# Mutating a nanobody against a DUF4065 domain-containing protein

The target is a bacterial DUF4065 domain-containing protein.

Target sequence: MFTFNIDKLIHSVIFFVNQTAPDRLGKVKLMKLLYYSDFWHMRDYGRPIIGDTYCKLENGPVPFFTLNLISEAETCVNDQPDEEDLADTNTYVQKLKEAIGISLENYYGKKKLKFNPRIEFDSKIFSKSDLTIMKKVADEFYHDNGKEISEKTHKERGWELSELFGSIDYRYALDPDSIDYFNYWEKTLESFRTLLISSKTKESFA

Starting nanobody, numbered sequentially like the target: QVQLVESGGGLVQVGGSLRLSCVVSGSDFFMYTVGWYRQAPGKRREMVADILPSGRAKYAGSVKGRFTISRDNAKKTSYLQMNNVKPEDTGVYYCRLREDELYWGQGTQVTVSS

Predicted structure:
């Protein structure tokens, strides 16, 4: 299981705002760009970038923690905030709101979701392989709208093999042959951790 | 095509209860915040309740403790349970889906009689 990284999430959003076609980035497209980032990095380098938990929905995979954080951070011009919500105590939601304005704004007579960075992209929190994958994802889907990128995710092995509303195992990003090697290495590492813990316990009593 | 259909409105006596339903089609419902808004004659449409994808509910101060919003993701339906209704609860109740754009239902009339 991988650990969710809030700083990488925030700066991935800022990256994609700057690296996708204008007026193409909505909530749906963003969720799919994050999916491809995490799963393509898993495929090529054996770990995700952000490390969110992805759920299978009818229109493709969706990062669960990001979805909830963005939903909490969203504002609407016509919304009347709850008094309790004015004193938001969730640290991740606060961090997200401080870095990115997420609001439904007037756009040619309609309200459309906008992501407005309040800070600059910080590439130093990412590895070189993170940045390589994020650029590949941005380039590949630059012109796609939310519907087009969602339809493409229906061909993803993890989405096809998972249960509706269930989590999508990151191991589905891997070549089937590579899954056996990954499982073997995980068991080997666990055995070393168990041996190390036993050694420390024995030393303490000696 | 996203469509929202409200139902369950009608006449209810002060202190009574009423349950509203909103069925959503043409959307990946689980992913989005669903809300209930209301509009009394001559007034602006105001928020009543929102329910986030996580299931966390937010309420206007005027309905806290009396109204409960819920969602059933398998049925793509949101419910608004209105208890201990007051005359000021009278109005047209609209379901709203917060996608990349806002989508509204047609509204259902609630009339609280004394």
């Amino acid at each position: 299981m991988f650990t969710f990284n809030i700083d990488k999430l925030i700066h991935s959003v800022i990256f994609f705002v700057n690296q996708t076609a204008p007026d193409r980035l909505g909530k749906v497209k963003l969720m799919k760009l994050l999916y491809y980032s995490d799963f393509w990095h898993m495929r090529d380098y054996g770990r995700p970038i952000i490390g969110d938990t992805y759920c299978k929905l009818e229109n493709g995979p969706v990062p669960f923690f990001t979805l909830n954080l963005i939903s909490e951070a969203e504002t609407c011009v016509n919304d009347q905030p709850d008094e309790e919500d004015l004193a938001d105590t969730n640290t991740y939601v606060q961090k997200l709101k401080e870095a990115i304005g997420i609001s439904l704004e007037n756009y040619y007579g309609k309200k459309k979701l906008k992501f407005n960075p309040r800070i600059e992209f910080d590439s130093k929190i990412f590895s070189k392989s993170d940045l390589t994958i994020m650029k590949k994802v941005a380039d590949e889907f630059y012109h796609d709208n939310g519907k087009e990128i969602s339809e493409k995710t229906h061909k993803e092995r993890g989405w096809e093999l998972s249960e509706l509303f269930g989590s999508i195992d990151y191991r589905y990003a891997l070549d089937p042959d590579s899954i056996d090697y990954f499982n073997y290495w995980e068991k080997t590492l666990e055995s070393f951790r168990t041996l190390l813990i036993s050694s420390k316990t024995k030393e303490s009593f000696a | 095509q996203v469509q929202l259909v409200e139902s369950g409105g009608g006449l209810v006596q002060v202190g009574g209860s009423l349950r509203l339903s909103c069925v959503v089609s043409g959307s990946d419902f689980f992913m989005y915040t669903v809300g209930w808004y209301r509009q009394a004659p001559g007034k602006r449409r105001e928020m009543v309740a929102d329910i986030l994808p996580s299931g966390r509910a937010k309420y206007a101060g005027s309905v806290k403790g009396r109204f409960t919003i819920s969602r059933d993701n398998a049925k793509k339906t949101s419910y608004l349970q209105m208890n201990n209704v007051k005359p000021e609860d009278t109005g047209v109740y609209y379901c709203r889906l917060r996608e990349d754009e806002l989508y509204w239902g047609q509204g259902t009339q609630v009339t609280v009689s004394s």

All structures and binding effects here come from computation, not measurement.

## Round 1: S54D, R56Y, E101R

In the binder's CDR2, the S54 backbone hydrogen-bonds to target N68, and R56 forms salt bridges with target E72 and D85. In CDR3, E101 grazes target K110 and K111. Relative to the starting design, the mutations are predicted to weaken the association.

D54 keeps the backbone bond, but Y56 has no salt bridges, and R101 puts positive charge beside target K110. Poorer charge matching is the likely cost, so the starting design remains the parent for the next round.

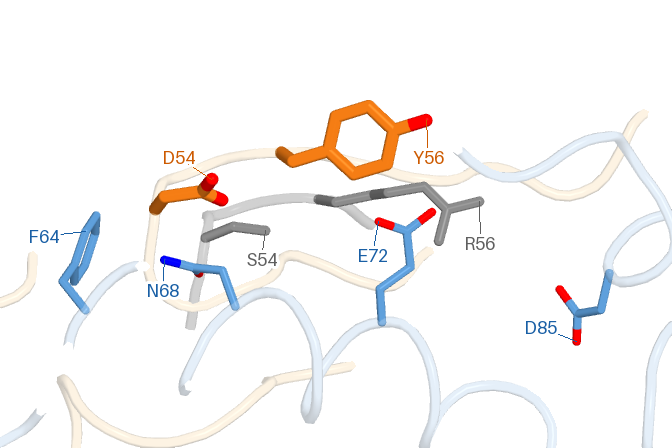
S54D and R56Y with target F64, N68, E72 and D85; old side chains are gray, new ones orange and target residues blue. These views use one predicted model apiece and draw its polar contacts as dashes; the text follows the consensus of the predictions, so the two can differ.

## Round 2: T33I, P53T, R98K

Binder T33, in CDR1, skims target S71, and P53 rests on helical L67 and S71. R98 touches target L104 and pairs with E74 and D79. With these mutations in place, predicted affinity is higher.

I33 settles against target S71 and E74. T53 keeps proline's packing and adds hydrogen bonds to N68 and S71, using a hydroxyl and backbone NH that proline lacks. K98 trades the salt bridges for a bond to the E74 backbone. A closer fit to the helix may explain the gain, though no mutation is isolated. This variant becomes the parent.

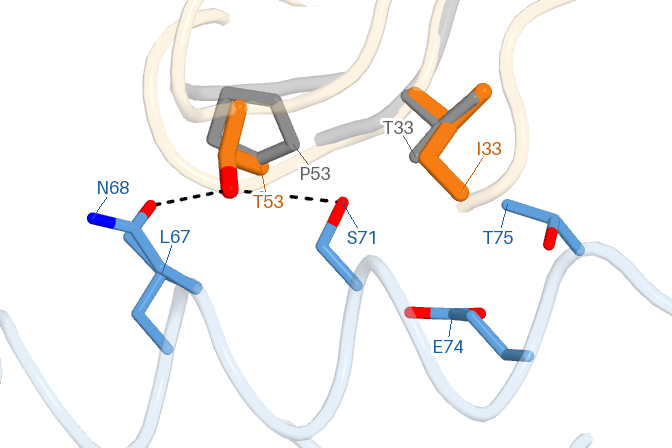
P53T and T33I with target L67, N68, S71, E74 and T75.

## Round 3: I33M, R56K, L102Q

Binder I33 lies against target S71 and E74, R56 pairs with E72, and L102 meets strand residue L104. The variant is expected to bind far less tightly than the parent.

K56 preserves the salt bridge, but M33 and Q102 make only glancing contact, and binder T53 loses its packing and backbone bond with target S71. Flexible methionine and polar glutamine probably replace the branched hydrophobic residues poorly. The parent stays.

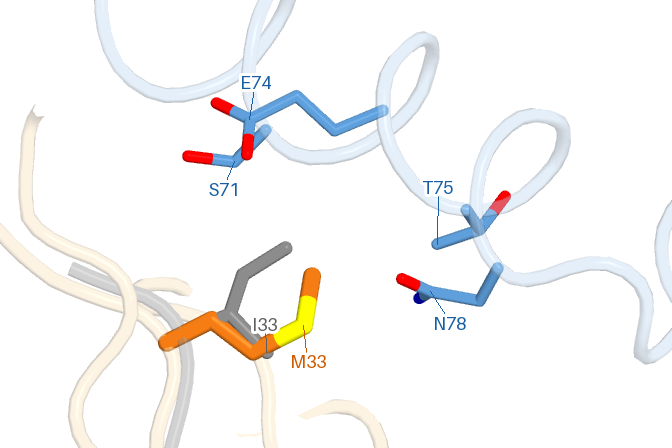
I33M with target S71, E74, T75 and N78.

## Round 4: I33V, S54G, R56G

These binder residues all face one target helix: I33 at S71 and E74, S54 at N68, and R56 at E72. The modelled bond with the target is much weaker than the parent's.

No reliable pose emerges, so the new contacts are unknown. Valine offers less surface, R56G removes a charge, and the glycines may loosen CDR2. The variant is dropped.

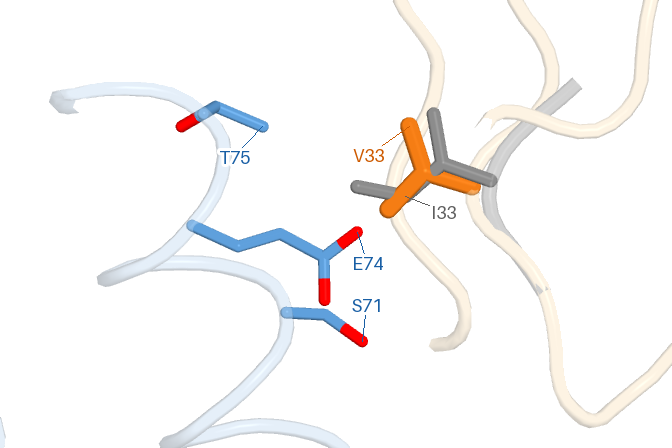
I33V with target S71, E74 and T75.

## Round 5: Y32N, E99D

Binder Y32 leans on target K27, while E99 has no consistent partner. The prediction marks this as probably a neutral change.

N32 makes no lasting contact, and D99 only brushes target K27, V28 and L113. The aromatic ring seems dispensable, unless the mutations offset each other. Neither is carried forward.

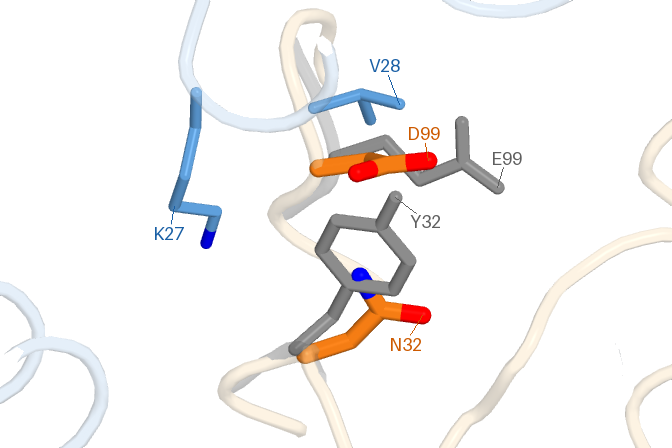
Y32N and E99D with target K27 and V28.

## Round 6: D28M, E101Y

Binder D28, in CDR1, touches target loop residues L57 and N59 and hydrogen-bonds to the N59 backbone, despite the like charge of nearby E58. E101 forms a salt bridge with target K110. Relative to the parent, the pair weakens the computed association.

M28 lies against target E58 and N59, and Y101 against K110 and K112. Both give up polar bonds for packing, which apparently costs more than relieving the repulsion gains. The parent is kept.

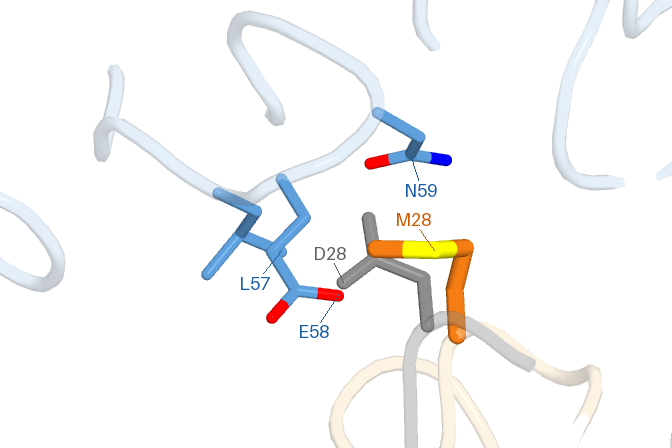
D28M with target L57, E58 and N59.

## Round 7: D28N, I33L

Binder D28 holds the target's N59 backbone, and I33 spans S71 and E74. Once these similarly sized replacements are in the sequence, predicted affinity is far lower.

N28 touches target N59 without the hydrogen bond, and L33 reaches only S71. Binder T53 again loses its packing and backbone bond there. Aspartate's stronger hydrogen-bond acceptance and isoleucine's branching near the backbone may both matter. The parent is unchanged.

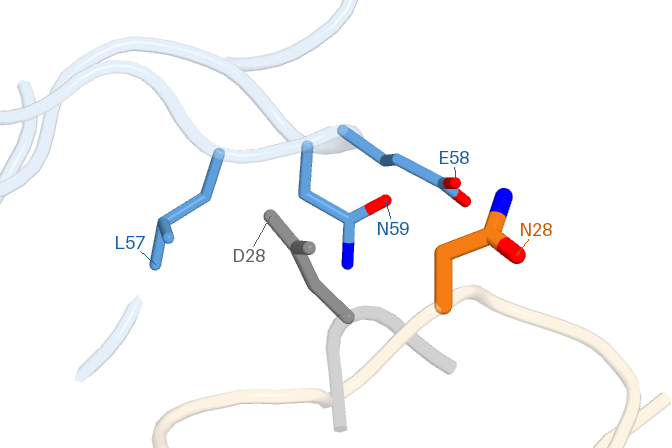
D28N with target L57, E58 and N59.

## Round 8: M31Y, K98R, E101K

Binder M31, in CDR1, sits among hydrophobic target V28, L57, V62 and L67, its backbone bonded to K27. K98 bonds to the target's E74 backbone, and E101 pairs with K110. By prediction, the variant should bind much less tightly.

Y31 keeps much of the packing and bonds to target K32, and R98 regains the E74 salt bridge. However, K101 loses target K110, and binder D28 loses its hold on L57 and the N59 backbone. A bulky ring disturbing CDR1 and a charge reversal beside lysines are both plausible causes. The parent stands.

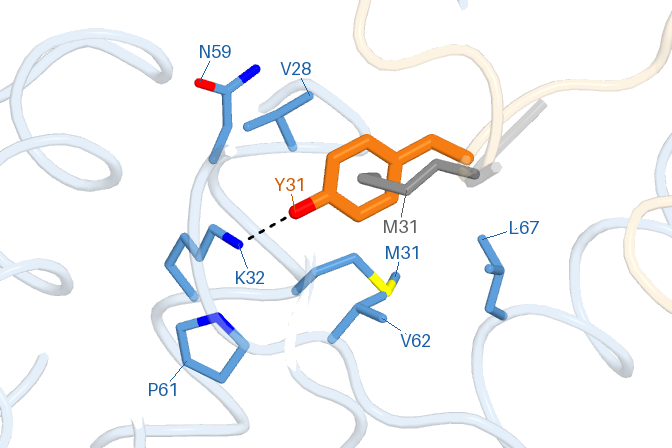
M31Y with target V28, M31, K32, N59, V62 and L67.

## Round 9: D28N, T53Y, R56E

Binder D28 bonds to the target's N59 backbone, T53 to N68 and S71, and R56 to E72. In this variant, modelled binding is far weaker than in the parent.

The complex has no trustworthy pose. In the parent's arrangement, E56 would face acidic target E72, and tyrosine might crowd the helix, but these explanations remain untested. The mutations are discarded.

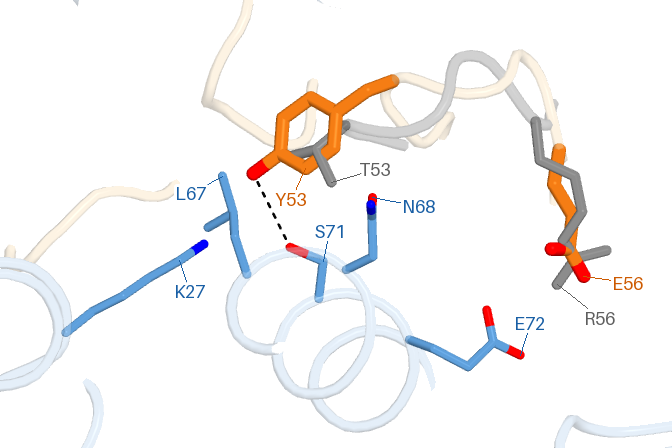
T53Y and R56E with target L67, N68, S71 and E72.

## Round 10: I33T, T53V

Binder I33 supplies packing at target S71 and E74, while T53 both packs and hydrogen-bonds along the same helix. The prediction points to a probably worse binder.

T33 hydrogen-bonds to target S71 but gives up the packing. V53, nearly threonine's shape without the hydroxyl, still touches L67 and S71 but loses its hydrogen bonds. Together they suggest a preference for nonpolar bulk at 33 and a polar group at 53. The parent remains.

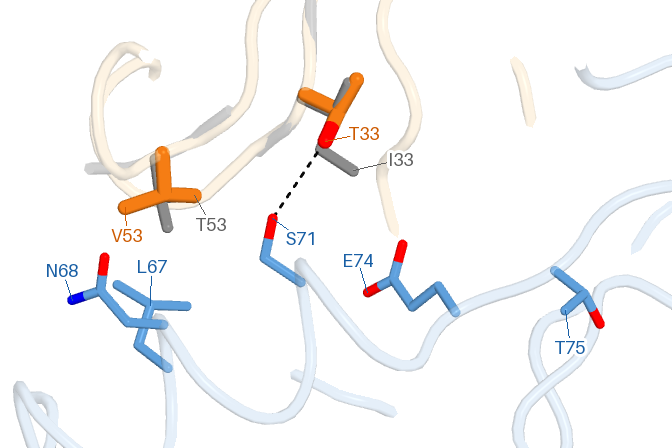
T53V and I33T with target L67, N68, S71, E74 and T75.

## Round 11: D28K, T53S, R56F

Binder D28 sits near target E58 and N59, T53 fits against L67 and S71, and R56 pairs with E72. Relative to the parent, these mutations greatly weaken the predicted association.

No dependable pose is found. Lysine might have complemented target E58, but any benefit is hidden, perhaps by the loss of threonine's methyl group and arginine's charge. None is retained.

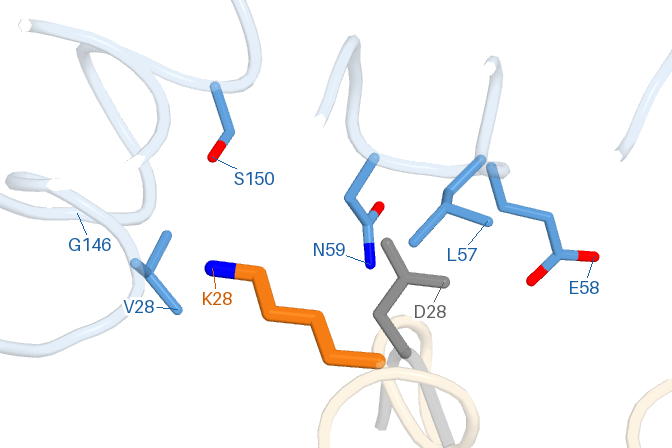
D28K, laid onto the parent's pose, with target V28, L57, E58 and N59.

## Round 12: I33S, L52I

Binder I33 covers target S71 and E74, while L52, in CDR2, covers E72 and T75. With both mutations present, computed affinity is much lower.

S33 has no stable contact, and I52 shifts to target S71 and E72. Binder T53 loses both its packing and its hydrogen bonds with S71, suggesting that it depends on these neighbors to seat it against the helix. The parent carries on.

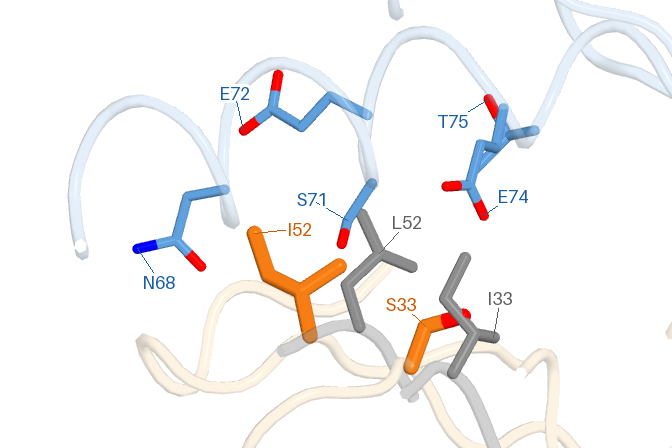
L52I and I33S with target N68, S71, E72, E74 and T75.

## Round 13: F30M, L52P, D100S

Binder F30, in CDR1, contacts target L57, F64, L67 and F165, and L52 meets E72 and T75. D100 ties CDR3 to the backbones of target K27 and L113. The variant is predicted to bind far less tightly.

M30 retains target L57 and F64, P52 touches only S71, and S100 loses its backbone links. Binder T53 also loses its bond to N68. With all three loops altered, the cause is uncertain, though the lost hydrogen bonds are likely contributors. The parent is retained.

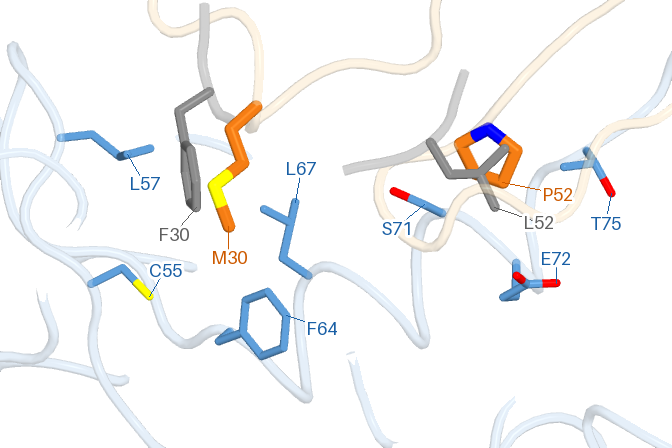
F30M and L52P with target L57, F64, L67, S71, E72 and T75.

## Round 14: F30A, Y32N

Binder F30 fills a hydrophobic patch formed by target L57, F64, L67 and F165, and Y32 rests against K27. In this variant, the modelled bond is much stronger than in the parent.

A30 touches only target L57, but N32 now hydrogen-bonds to K27. Binder M31 and the K98 backbone also gain contacts with K27, and E99 reaches target V28. Removing bulk may let CDR1 and CDR3 settle closer. Y32N was predicted to be neutral alongside E99D, so F30A or the combination probably matters, but F30A is never tested alone. This becomes the parent.

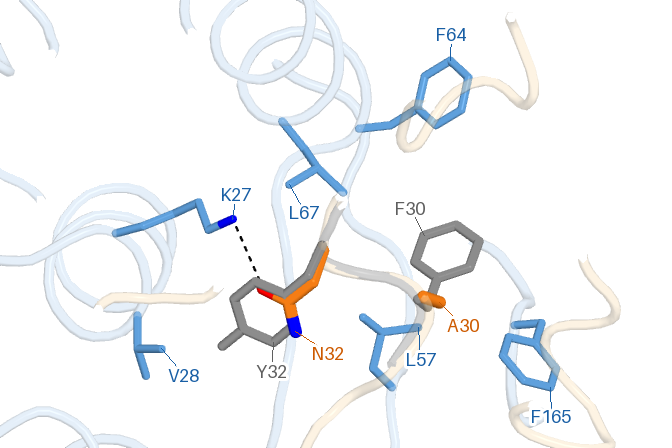
F30A and Y32N with target K27, V28, L57, F64, L67 and F165.

## Round 15: N32W, I33T, T53Y

Binder N32 bonds to target K27, while I33 and T53 hold the helix around S71. The prediction makes this probably a worse binder than the new parent.

The pose moves. W32 lies against target K27 and V28, T33 scarcely reaches S71, and Y53 meets F64 and L67 without threonine's hydrogen bonds. The large rings may push the binder out of register. The parent stays.

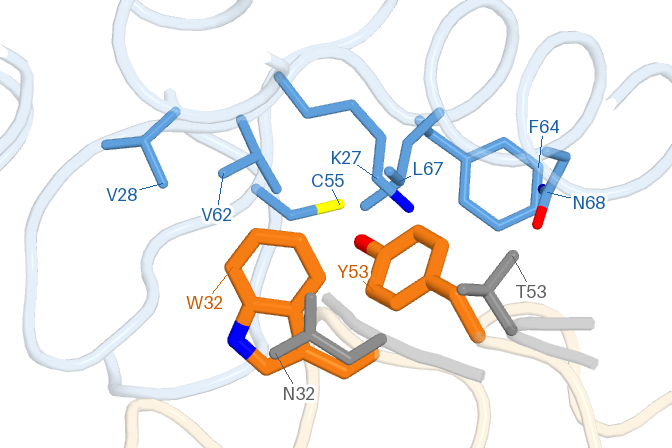
T53Y and N32W with target K27, V28, F64, L67 and N68.

## Round 16: D28F, S54L, L102Y

Binder D28 now bonds to the backbones of target E58 and N59, S54 bonds to N68, and L102 touches L104. Relative to the parent, the mutations sharply weaken the predicted association.

F28 contacts target V28 and N59, L54 meets F64 and N68, and Y102 keeps L104. The hydrogen bonds at 28 and 54 vanish, and binder M31 loses target L57, V62 and its backbone bond to K27. Added hydrophobic bulk seems to unseat existing contacts. The variant is set aside.

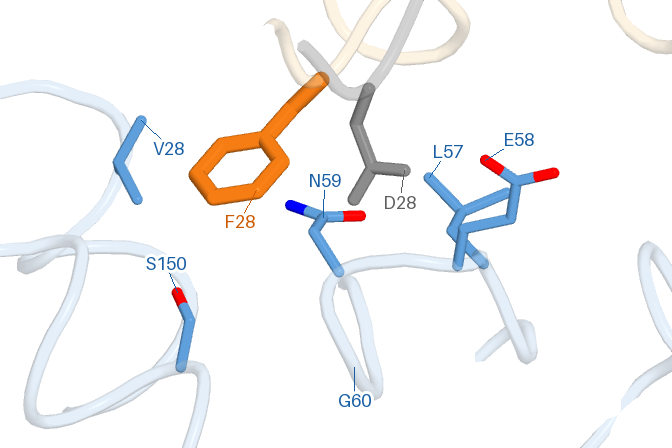
D28F with target V28, L57, E58 and N59.

## Round 17: T53V, S54Y, E99D

Binder T53 bonds to target N68 and S71, S54 bonds to N68 through its backbone, and E99 touches V28. Once these mutations are made, expected affinity is far lower.

V53 keeps its backbone bond to target S71 but has no hydroxyl for side-chain bonds. Y54 trades the N68 bond for one to E72, and the shorter D99 hardly reaches V28. A weaker polar grip on the helix is a plausible cause. The parent holds.

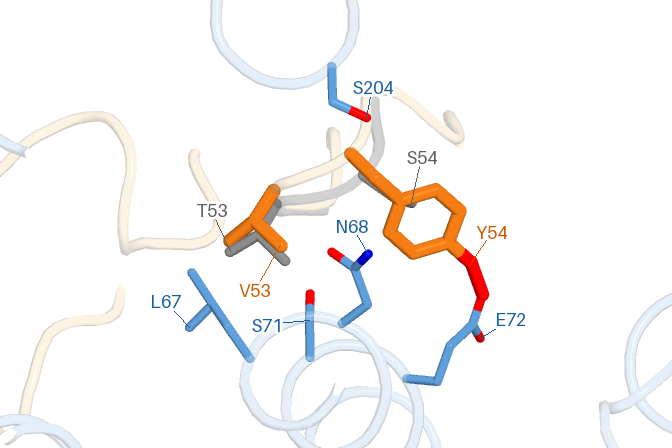
T53V and S54Y with target L67, N68, S71 and E72.

## What the target wants from a binder

The best design comes from round 14 and carries F30A, Y32N, T33I, P53T and R98K. It is predicted to bind far better than the start, with a confidently modelled interface.

Its sequence: QVQLVESGGGLVQVGGSLRLSCVVSGSDFAMNIVGWYRQAPGKRREMVADILTSGRAKYAGSVKGRFTISRDNAKKTSYLQMNNVKPEDTGVYYCRLKEDELYWGQGTQVTVSS

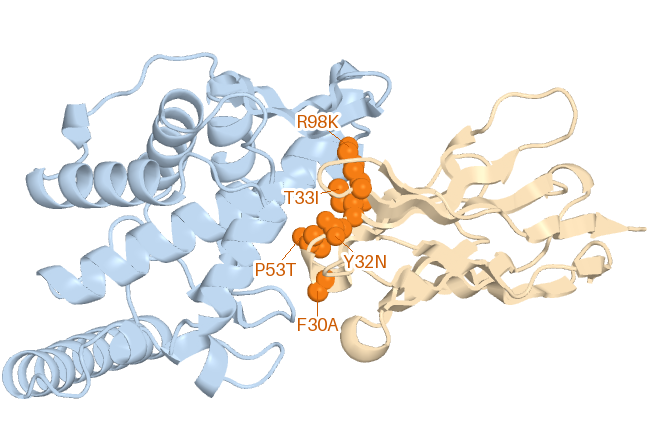
The whole final complex, with the target pale blue, the binder pale orange and side chains that differ from the start as orange spheres.

Because mutations come in groups, these preferences are inferences. Along the target helix from L67 to T75, the predictions favor branched hydrophobic binder residues I33 and L52, hydrogen-bonding T53 and small S54. Positively charged R56 complements target E72 and D85.

Around target K27, V28 and L57, they favor small A30 together with polar N32, flexible hydrophobic M31, and D28 bonded to the target's loop backbone. In CDR3, they favor K98 and L102 against target L104, D100 bonded to the target backbone around K27 and L113, and acidic E101 opposite K110.

The predictions discourage aromatic replacements at binder positions 28, 31, 53 and 54, replacing I33 even conservatively, removing the positive charge at 56, and placing one at 101. On this target, extra hydrophobic contact seems to be a poor trade for well-placed hydrogen bonds and salt bridges.